Fitting a nanobody to a DUF5615 domain-containing protein

The chemical problem at this site was how to cover exposed aliphatic and aromatic side chains while accommodating the polar and acidic groups beside them. Burying nonpolar surface generally pays, but burying a polar group without a partner has a cost. The target was a DUF5615 domain-containing protein from Cyanophyceae, and the binder was a nanobody. Every structure and binding outcome here was computed rather than measured.

Target sequence: MTKIKLYMDEDMMAHSLVNALRSRGIDVTTVLEENREGFSDEAQLRWATHESRTICTANIADFVQLHIQFIETNEAHSGIILITQQQYSIGDYLRGLMKIISSRDAEDMVNQVQFLGDYLRNL

Starting nanobody: QLQLVESGGGLVQAGGSMRLSCAASRNVVYDWMGWHRQAPGKQRELVAKILLKHIDYADSVKGRFTISRDNTKNTVYLQMNSLKVEDTAVYYCAAQRLGMRETYWGQGTQVTVSS

Folding the sequences together gives this model.
């Protein structure tokens, strides 16, 4: 059983959210920490996959399209978590991410897309 | 909680056309929206599905049916042309949020194609 490791988009990163995840033992890194600003969305997904990391991003439309493209071309990815920026508190983002991480192994995220909001509502 | 309401079914002569509509109770931009059908004595089968610009059709309806959507109305459409008697079925609207396993279904609308 392999725990999910996160790769987080800089635009949704609050320093406090990353610290809170790390304090709960979650392996998380960011675009900024890896010096990967300016790479394309496709390159970010491939890099995250090479590192066995689930990417967390607010760039919903582009990553949904990338997901479908990867599935159609039989290219694997290590998972995508989609987040609506500035809709939730830091505590809500943390709660939603912990729900996803606690309910899934890293293998369960292969070729999967999850909307964070679906874990925070009556869905 | 997602409610789907189909409309537009009825009786049509072979060779005719019919348009089905399905209104969703919430935003469905990132849902796979689709139409399935179930003829008497047969299993429910996929007819067409759409997510963003990605569209898939059953082989039996390619070139005759067109799926489309209007996101401002949370509505998906199925334009059915060159209808055949074998298209007779109850047509169901379906929605599945990308990444989720649960499929929500409408109540179904009867399409009857007479020779």
């Amino acid at each position: 059983m392999t725990k999910i490791k996160l790769y987080m988009d800089e635009d949704m990163m609050a320093h406090s959210l990353v610290n809170a995840l790390r304090s709960r033992g979650i392996d998380v890194t960011t675009v900024l920490e890896e010096n990967r600003e300016g790479f394309s969305d496709e390159a970010q997904l491939r890099w995250a996959t090479h590192e066995s990391r689930t990417i967390c991003t607010a760039n919903i439309a582009d990553f949904v399209q990338l997901h479908i493209q990867f599935i159609e071309t039989n290219e694997a990815h290590s998972g995508i978590i989609l987040i609506t920026q500035q809709q939730y508190s830091i505590g809500d983002y943390l709660r939603g991410l912990m729900k996803i991480i606690s309910s899934r192994d890293a293998e369960d995220m292969v070729n999967q897309v999850q909307f964070l909001g679906d874990y925070l509502r009556n869905l | 909680q997602l409610q789907l309401v189909e409309s537009g079914g009825g009786l049509v002569q072979a060779g005719g056309s019919m348009r089905l509509s399905c209104a969703a109770s919430r935003n469905v931009v990132y849902d796979w929206m689709g139409w399935h059908r179930q003829a008497p004595g047969k299993q429910r089968e996929l007819v067409a599905k759409i997510l963003l610009k990605h569209i898939d059709y059953a082989d039996s309806v390619k070139g005759r049916f067109t799926i489309s959507r209007d996101n401002t109305k949370n509505t998906v459409y199925l334009q059915m042309n060159s209808l055949k008697v074998e298209d007779t079925a109850v047509y169901y609207c379906a929605a599945q949020r990308l990444g989720m396993r649960e499929t929500y279904w409408g109540q179904g609308t009867q399409v009857t194609v007479s020779s």

Numbering runs sequentially along each chain, without an antibody scheme. In the starting model, the binder's CDR1 laid Tyr30 across target Ile60, Ala61, Val64 and Phe115. CDR2 met the helical surface bearing target Val64, Ile68 and Glu72, while CDR3 reached from there to the target strand around Phe115 and on to Asp118.

The first variant combined L52M, L98I and G99A, and predicted binding stayed about level. In CDR2, Met52 kept leucine's contact with target Val64 and added Ala61 and Gln65. In CDR3, Ile98 kept target His67 and Phe115 but exchanged Val64 and Val113 for Ile68, while Ala99 traded glycine's backbone hydrogen bond to target Gln114 for contact with Phe115. Gains and losses may have cancelled, and the starting design was kept.

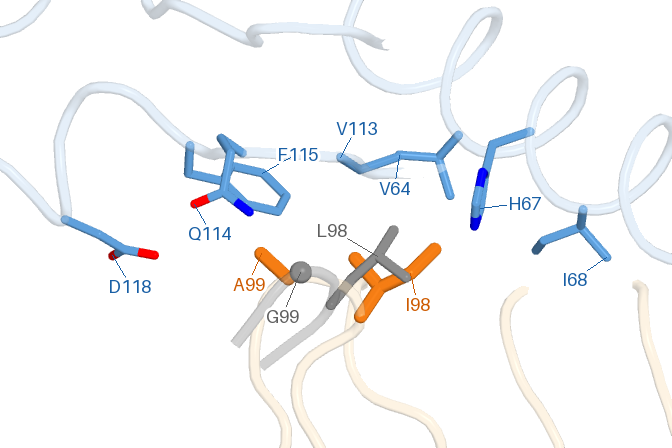
L98I and G99A near target Val64, His67, Ile68 and Phe115, with old side chains gray, new ones orange and target residues blue. The close-ups each come from a single predicted structure, whose polar contacts are dashed; the description keeps to bonds found in a majority of the models.

In silico, Y30V with G99A and M100H lowered affinity sharply. Valine could hardly match Tyr30's span from target Ile60 to Phe115, and the other substitutions altered the loop where Gly99 bonded to target Gln114 and Met100 grazed Gln114 and Asp118. No reliable pose emerged to show which mattered.

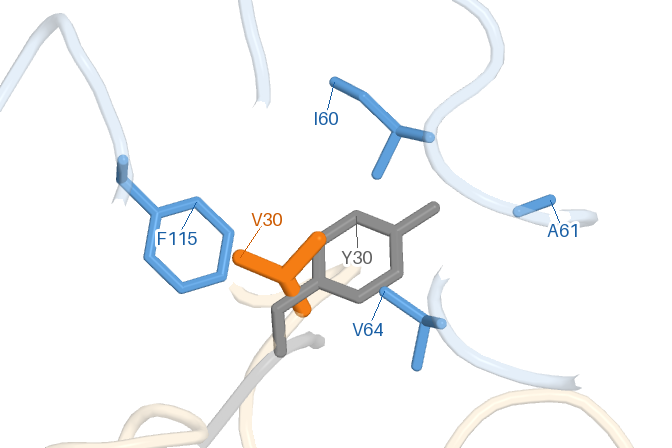
Y30V beside target Ile60, Ala61, Val64 and Phe115.

L51I, R97K and L98F were a predicted loss for binding. Leu51 had touched target Ile68, Arg97 had formed a salt bridge with target Asp118, and Leu98 had sat between the target's helix and strand. Charge and hydrophobic character were preserved, so shape or reach may have been responsible, though the variant's placement was uncertain.

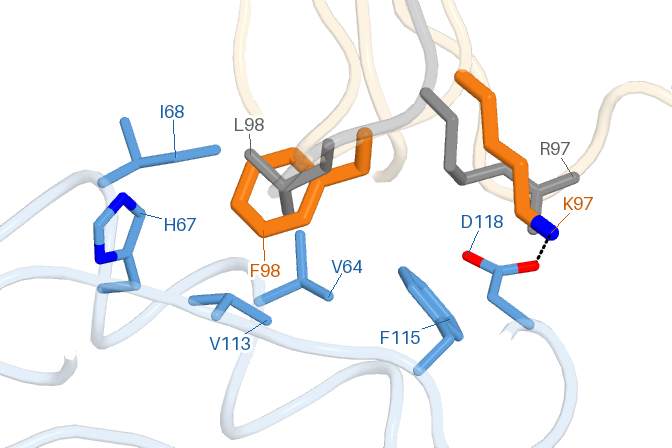
L98F and R97K with target Val64, His67, Val113, Phe115 and Asp118.

The computed outcome for Y30M, L52N and R97G, against the starting design, was a large loss. There was no dependable pose, but the variant had given up an aromatic ring, a nonpolar partner for target Val64 and the charge facing target Asp118. Any of these could have contributed.

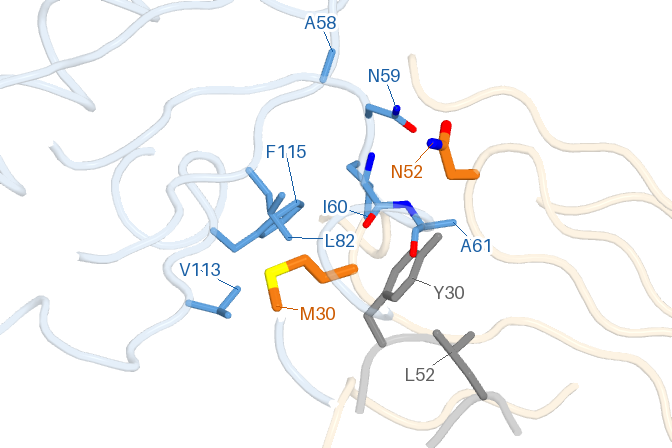
Y30M and L52N with target Ile60, Ala61, Val113 and Phe115.

Given V28A, Y30F and H54R, predicted binding dropped steeply. Val28 had made no steady target contact, and Phe30 lacked only tyrosine's hydroxyl. His54 had leaned on target Ile68 and hydrogen-bonded to Glu72. Arginine might seem a natural partner for that glutamate, but the model found no convincing arrangement of the complex.

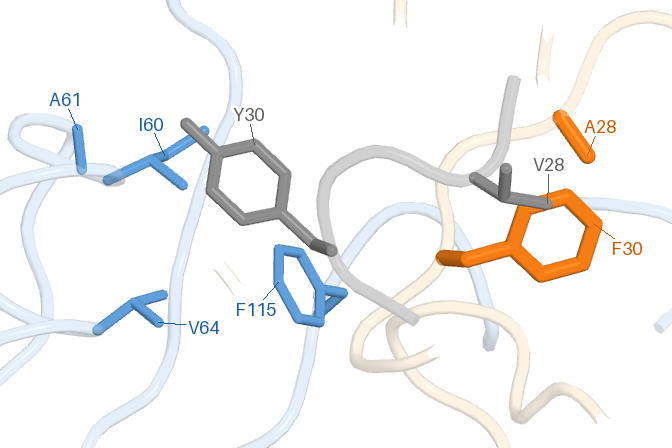
Y30F and V28A, laid onto the earlier pose, with target Ile60, Ala61, Val64 and Phe115.

Y30Q, L52S and G99Y were expected to lower affinity greatly. Two binder side chains covering target Val64 became smaller and more polar, and a large ring replaced the glycine next to target Gln114. Poorer burial and crowding were plausible causes, with no trustworthy pose to confirm them.

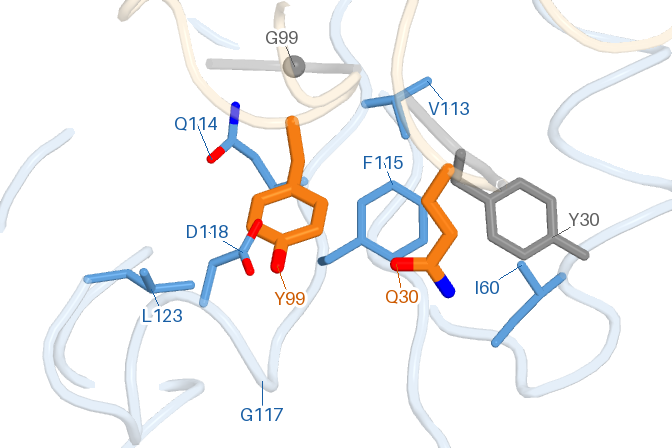
G99Y and Y30Q, overlaid on the earlier pose, with target Ile60, Gln114, Phe115 and Asp118.

Y30F, L51R and H54K were a heavy loss for modelled binding. Leu51 and His54 had both rested against target Ile68, and two positive charges probably suited that nonpolar neighbor poorly. The complex was unresolved, and Y30F again could not be judged separately.

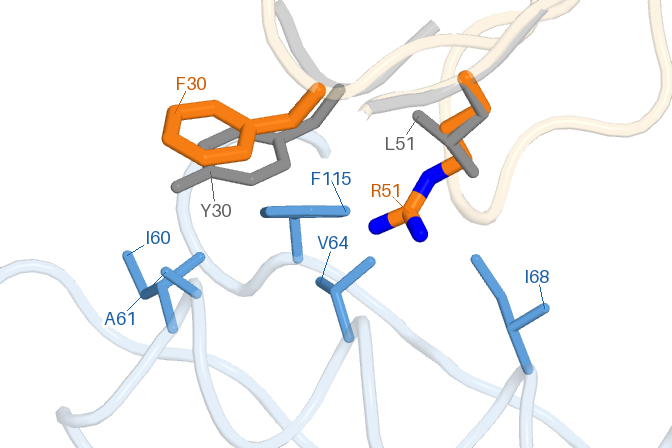
Y30F and L51R, placed on the earlier pose, with target Ile60, Val64, Ile68 and Phe115.

For Y30R, L51F and G99E, the prediction against the starting design was a large loss. Binder positions 30 and 99 brought charges toward a largely nonpolar patch, and position 51 added bulk by target Ile68. The cost of stripping water from those charges was one possible cause, although the new contacts could not be established.

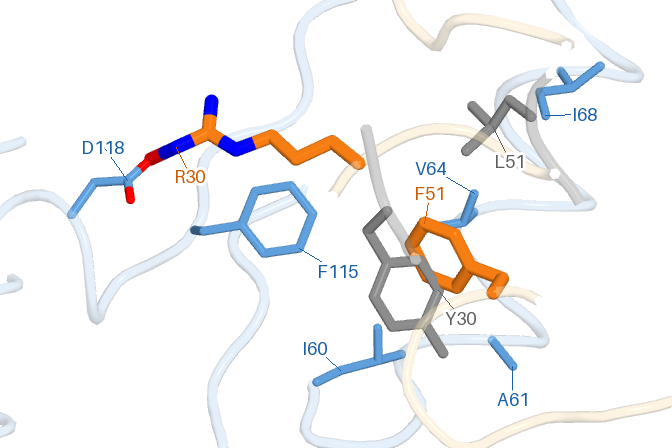
Y30R and L51F with target Ile60, Val64, Ile68, Phe115 and Asp118.

With L52M, R97H and R101A, predicted binding rose, and this became the best design so far. Flexible Met52 again spread over target Ala61, Val64 and Gln65, where leucine had reached only Val64. His97 replaced arginine's salt bridge to target Asp118 with a hydrogen bond and also settled against Phe115. Binder position 101 made no steady contact before or after. Broader coverage may have explained the gain, but no substitution was isolated.

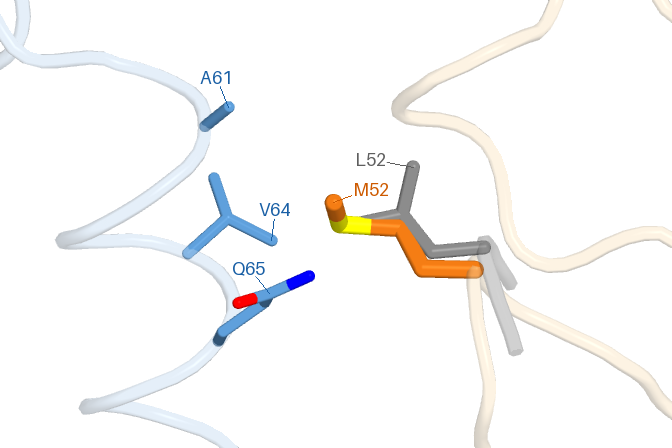
L52M beside target Ala61, Val64 and Gln65.

Added to that design, L98I, G99A and M100H raised computed affinity and were carried forward. Ile98 again exchanged target Val64 and Val113 for Ile68, and Ala99 gave up the bond to target Gln114 to touch Phe115. His100 hydrogen-bonded to target Asp118, which methionine had simply rested against. Elsewhere, binder Trp32 gained contact with target Ile68, while binder His54 and His97 lost their hydrogen bonds to Glu72 and Asp118, respectively. L98I and G99A had earlier belonged to a neutral variant, so the benefit may have depended on His100 or on the changed loop around them.

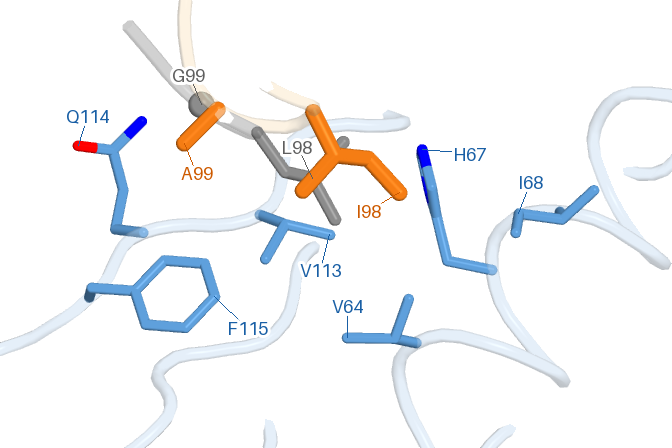
L98I and G99A with target Val64, His67, Ile68, Val113, Gln114 and Phe115.

Y30V, H97I and A99Q were a large predicted loss. All three outgoing residues had touched target Phe115, and Tyr30 had also covered Ile60 and Val64. Changing so much around one ring may have undone its burial, though the binder could not be placed with confidence.

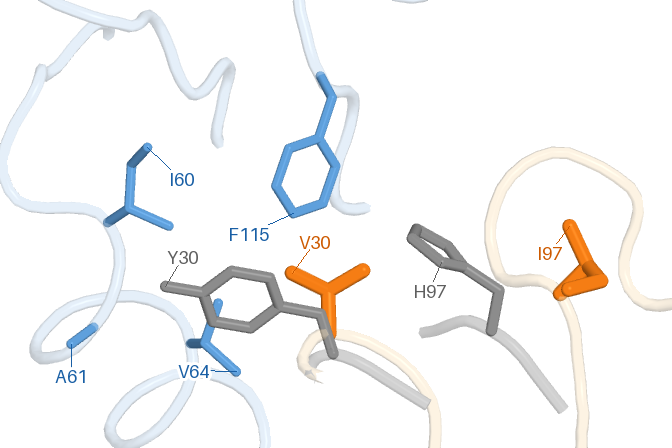
Y30V and H97I, laid onto the earlier pose, with target Ile60, Ala61, Val64 and Phe115.

The modelled result for M52N, K53T and H97F, relative to the best design so far, was much weaker binding. Short, polar asparagine probably could not reproduce Met52's coverage of the target helix. Lys53 had only brushed target Gln65, and Phe97 put a larger ring where histidine had met target Phe115. No settled pose distinguished these effects.

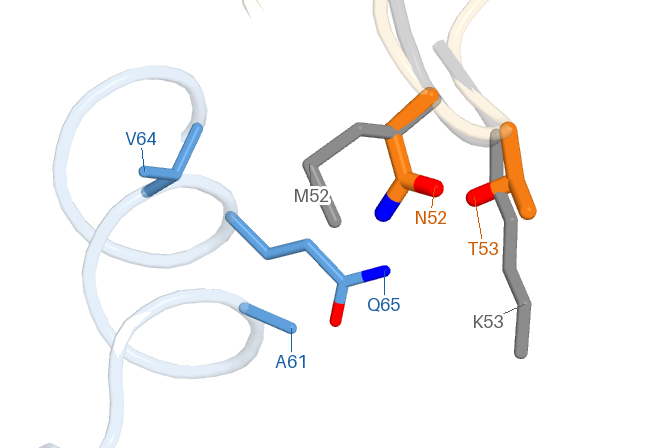
M52N and K53T, overlaid on the earlier pose, with target Ala61, Val64 and Gln65.

Given Y30V, D56T and T103V, predicted binding rose, making this the best design so far. Val30 kept target Phe115 but relinquished Ile60 and Val64, and binder positions 56 and 103 had no steady target contact in either form. CDR2 nevertheless gained ground: Leu51 reached target Val64, Lys53 lay against target Gln65, and His54 hydrogen-bonded to that glutamine's backbone. The smaller valine may have let the binder reseat, or the other substitutions may have acted indirectly. Y30V had also appeared in two large losses, so its value apparently depended on the surrounding sequence.

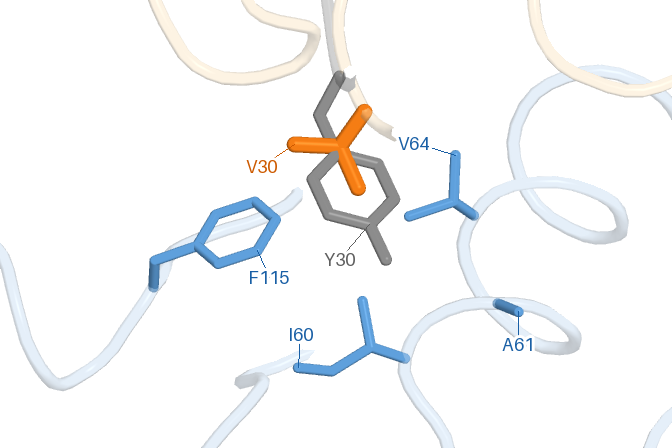
Y30V with target Ile60, Ala61, Val64 and Phe115.

In silico, L51Y, H54Q and H100R cut affinity severely. Leu51 had covered target Val64 and Ile68, His54 had fitted against target Gln65, Ile68 and Gln69, and His100 had bonded to target Asp118. Tyrosine may have crowded the helix, and glutamine and arginine offer hydrogen bonds with different geometry from histidine's. The pose was too uncertain to test either idea.

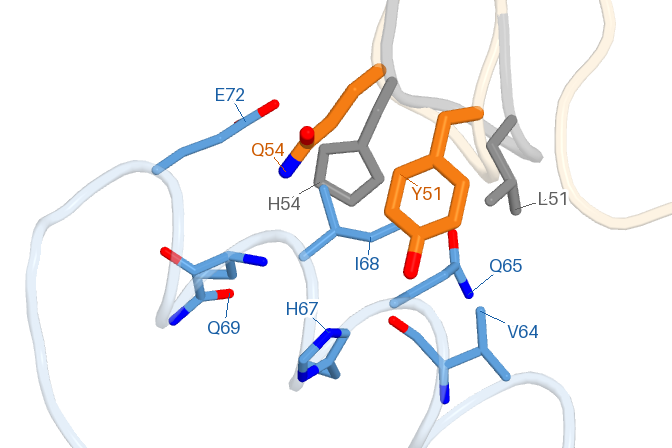
H54Q and L51Y, placed on the earlier pose, with target Val64, Gln65, Ile68 and Gln69.

V30M, M52T and H54L were a major loss for predicted binding. Methionine needed more room than Val30 beside target Phe115, threonine lacked Met52's reach, and leucine had no polar side-chain group to bond with the backbone of target Gln65. Without a credible pose, these remained possible explanations.

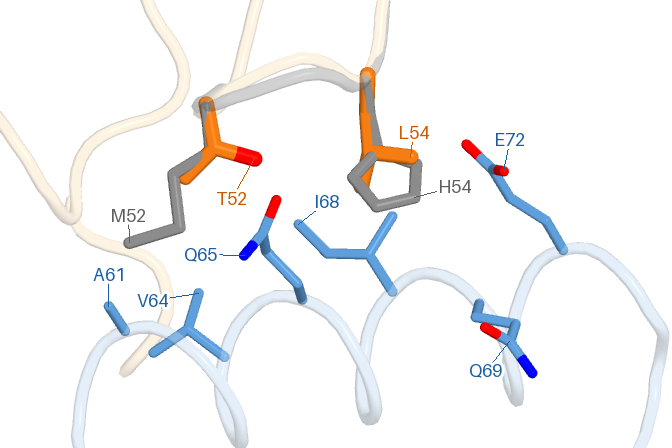
H54L and M52T, laid onto the earlier pose, with target Ala61, Val64, Gln65, Ile68 and Gln69.

The computed outcome for W32M, I98T and H100G, against the best design so far, was a large loss. Trp32 had touched target Ile68, while Ile98 had nestled among target Val64, His67, Ile68 and Phe115. Smaller replacements probably covered less of that surface, and glycine removed the side chain that had met target Asp118. The model gave no firm placement.

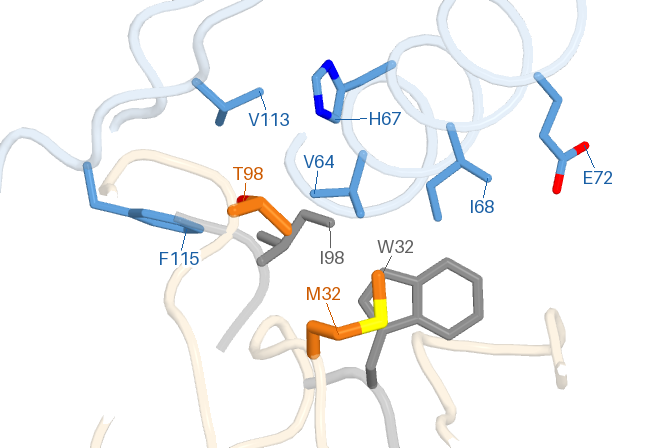
I98T and W32M with target Val64, His67, Ile68 and Phe115.

With V30I, M52Y and A99W, predicted binding fell sharply. Val30 and Ala99 had fitted against target Phe115, and Met52 along the target helix. Every replacement was larger, which suggested crowding, although no reliable complex was available to show it.

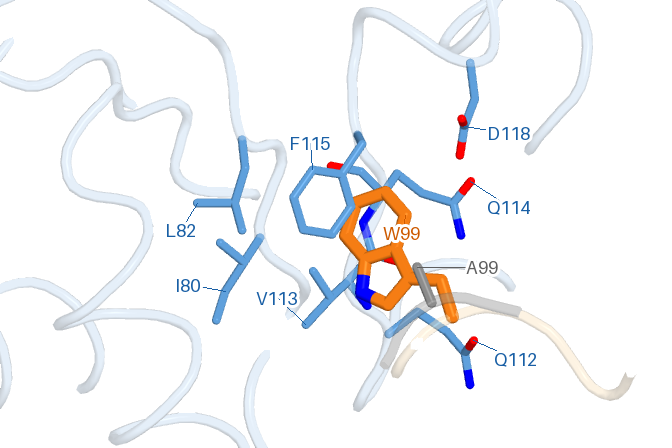
A99W, overlaid on the earlier pose, with target Val113, Gln114, Phe115 and Asp118.

The best design overall carried Y30V, L52M, D56T, R97H, L98I, G99A, M100H, R101A and T103V. It was predicted to bind far better than the start, with moderate confidence in its interface. It included Y30V, G99A and M100H, the very combination that had been a large predicted loss in the starting nanobody.

Final nanobody: QLQLVESGGGLVQAGGSMRLSCAASRNVVVDWMGWHRQAPGKQRELVAKILMKHITYADSVKGRFTISRDNTKNTVYLQMNSLKVEDTAVYYCAAQHIAHAEVYWGQGTQVTVSS

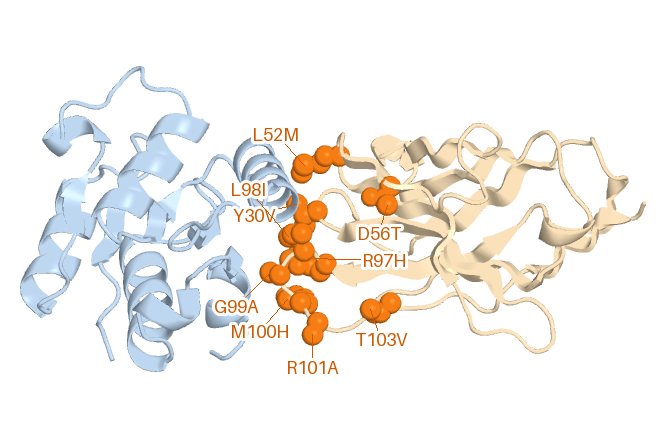
The final complex, with the target pale blue, the binder pale orange and side chains that differ from the start as orange spheres.

For this target, the predictions favored closely fitted coverage of Val64, Ile68 and Phe115, with hydrogen bonds alongside. On the binder, that meant aliphatic Ile98 bridging the target's helix and strand, compact Val30 and Ala99 joining His97 around target Phe115, and nonpolar Trp32, Leu51 and Met52 along the helix. Histidines at binder positions 54 and 100 supplied the bonds to the target's Gln65 backbone and Asp118, and the original salt bridge proved dispensable.

The predictions disfavored combinations that put charge or aromatic bulk at binder position 51, short polar residues at 52, large side chains at 99, or replacements for His54. Because substitutions always came in groups, these preferences applied to combinations, and a residue rejected in one setting could still belong in a better design.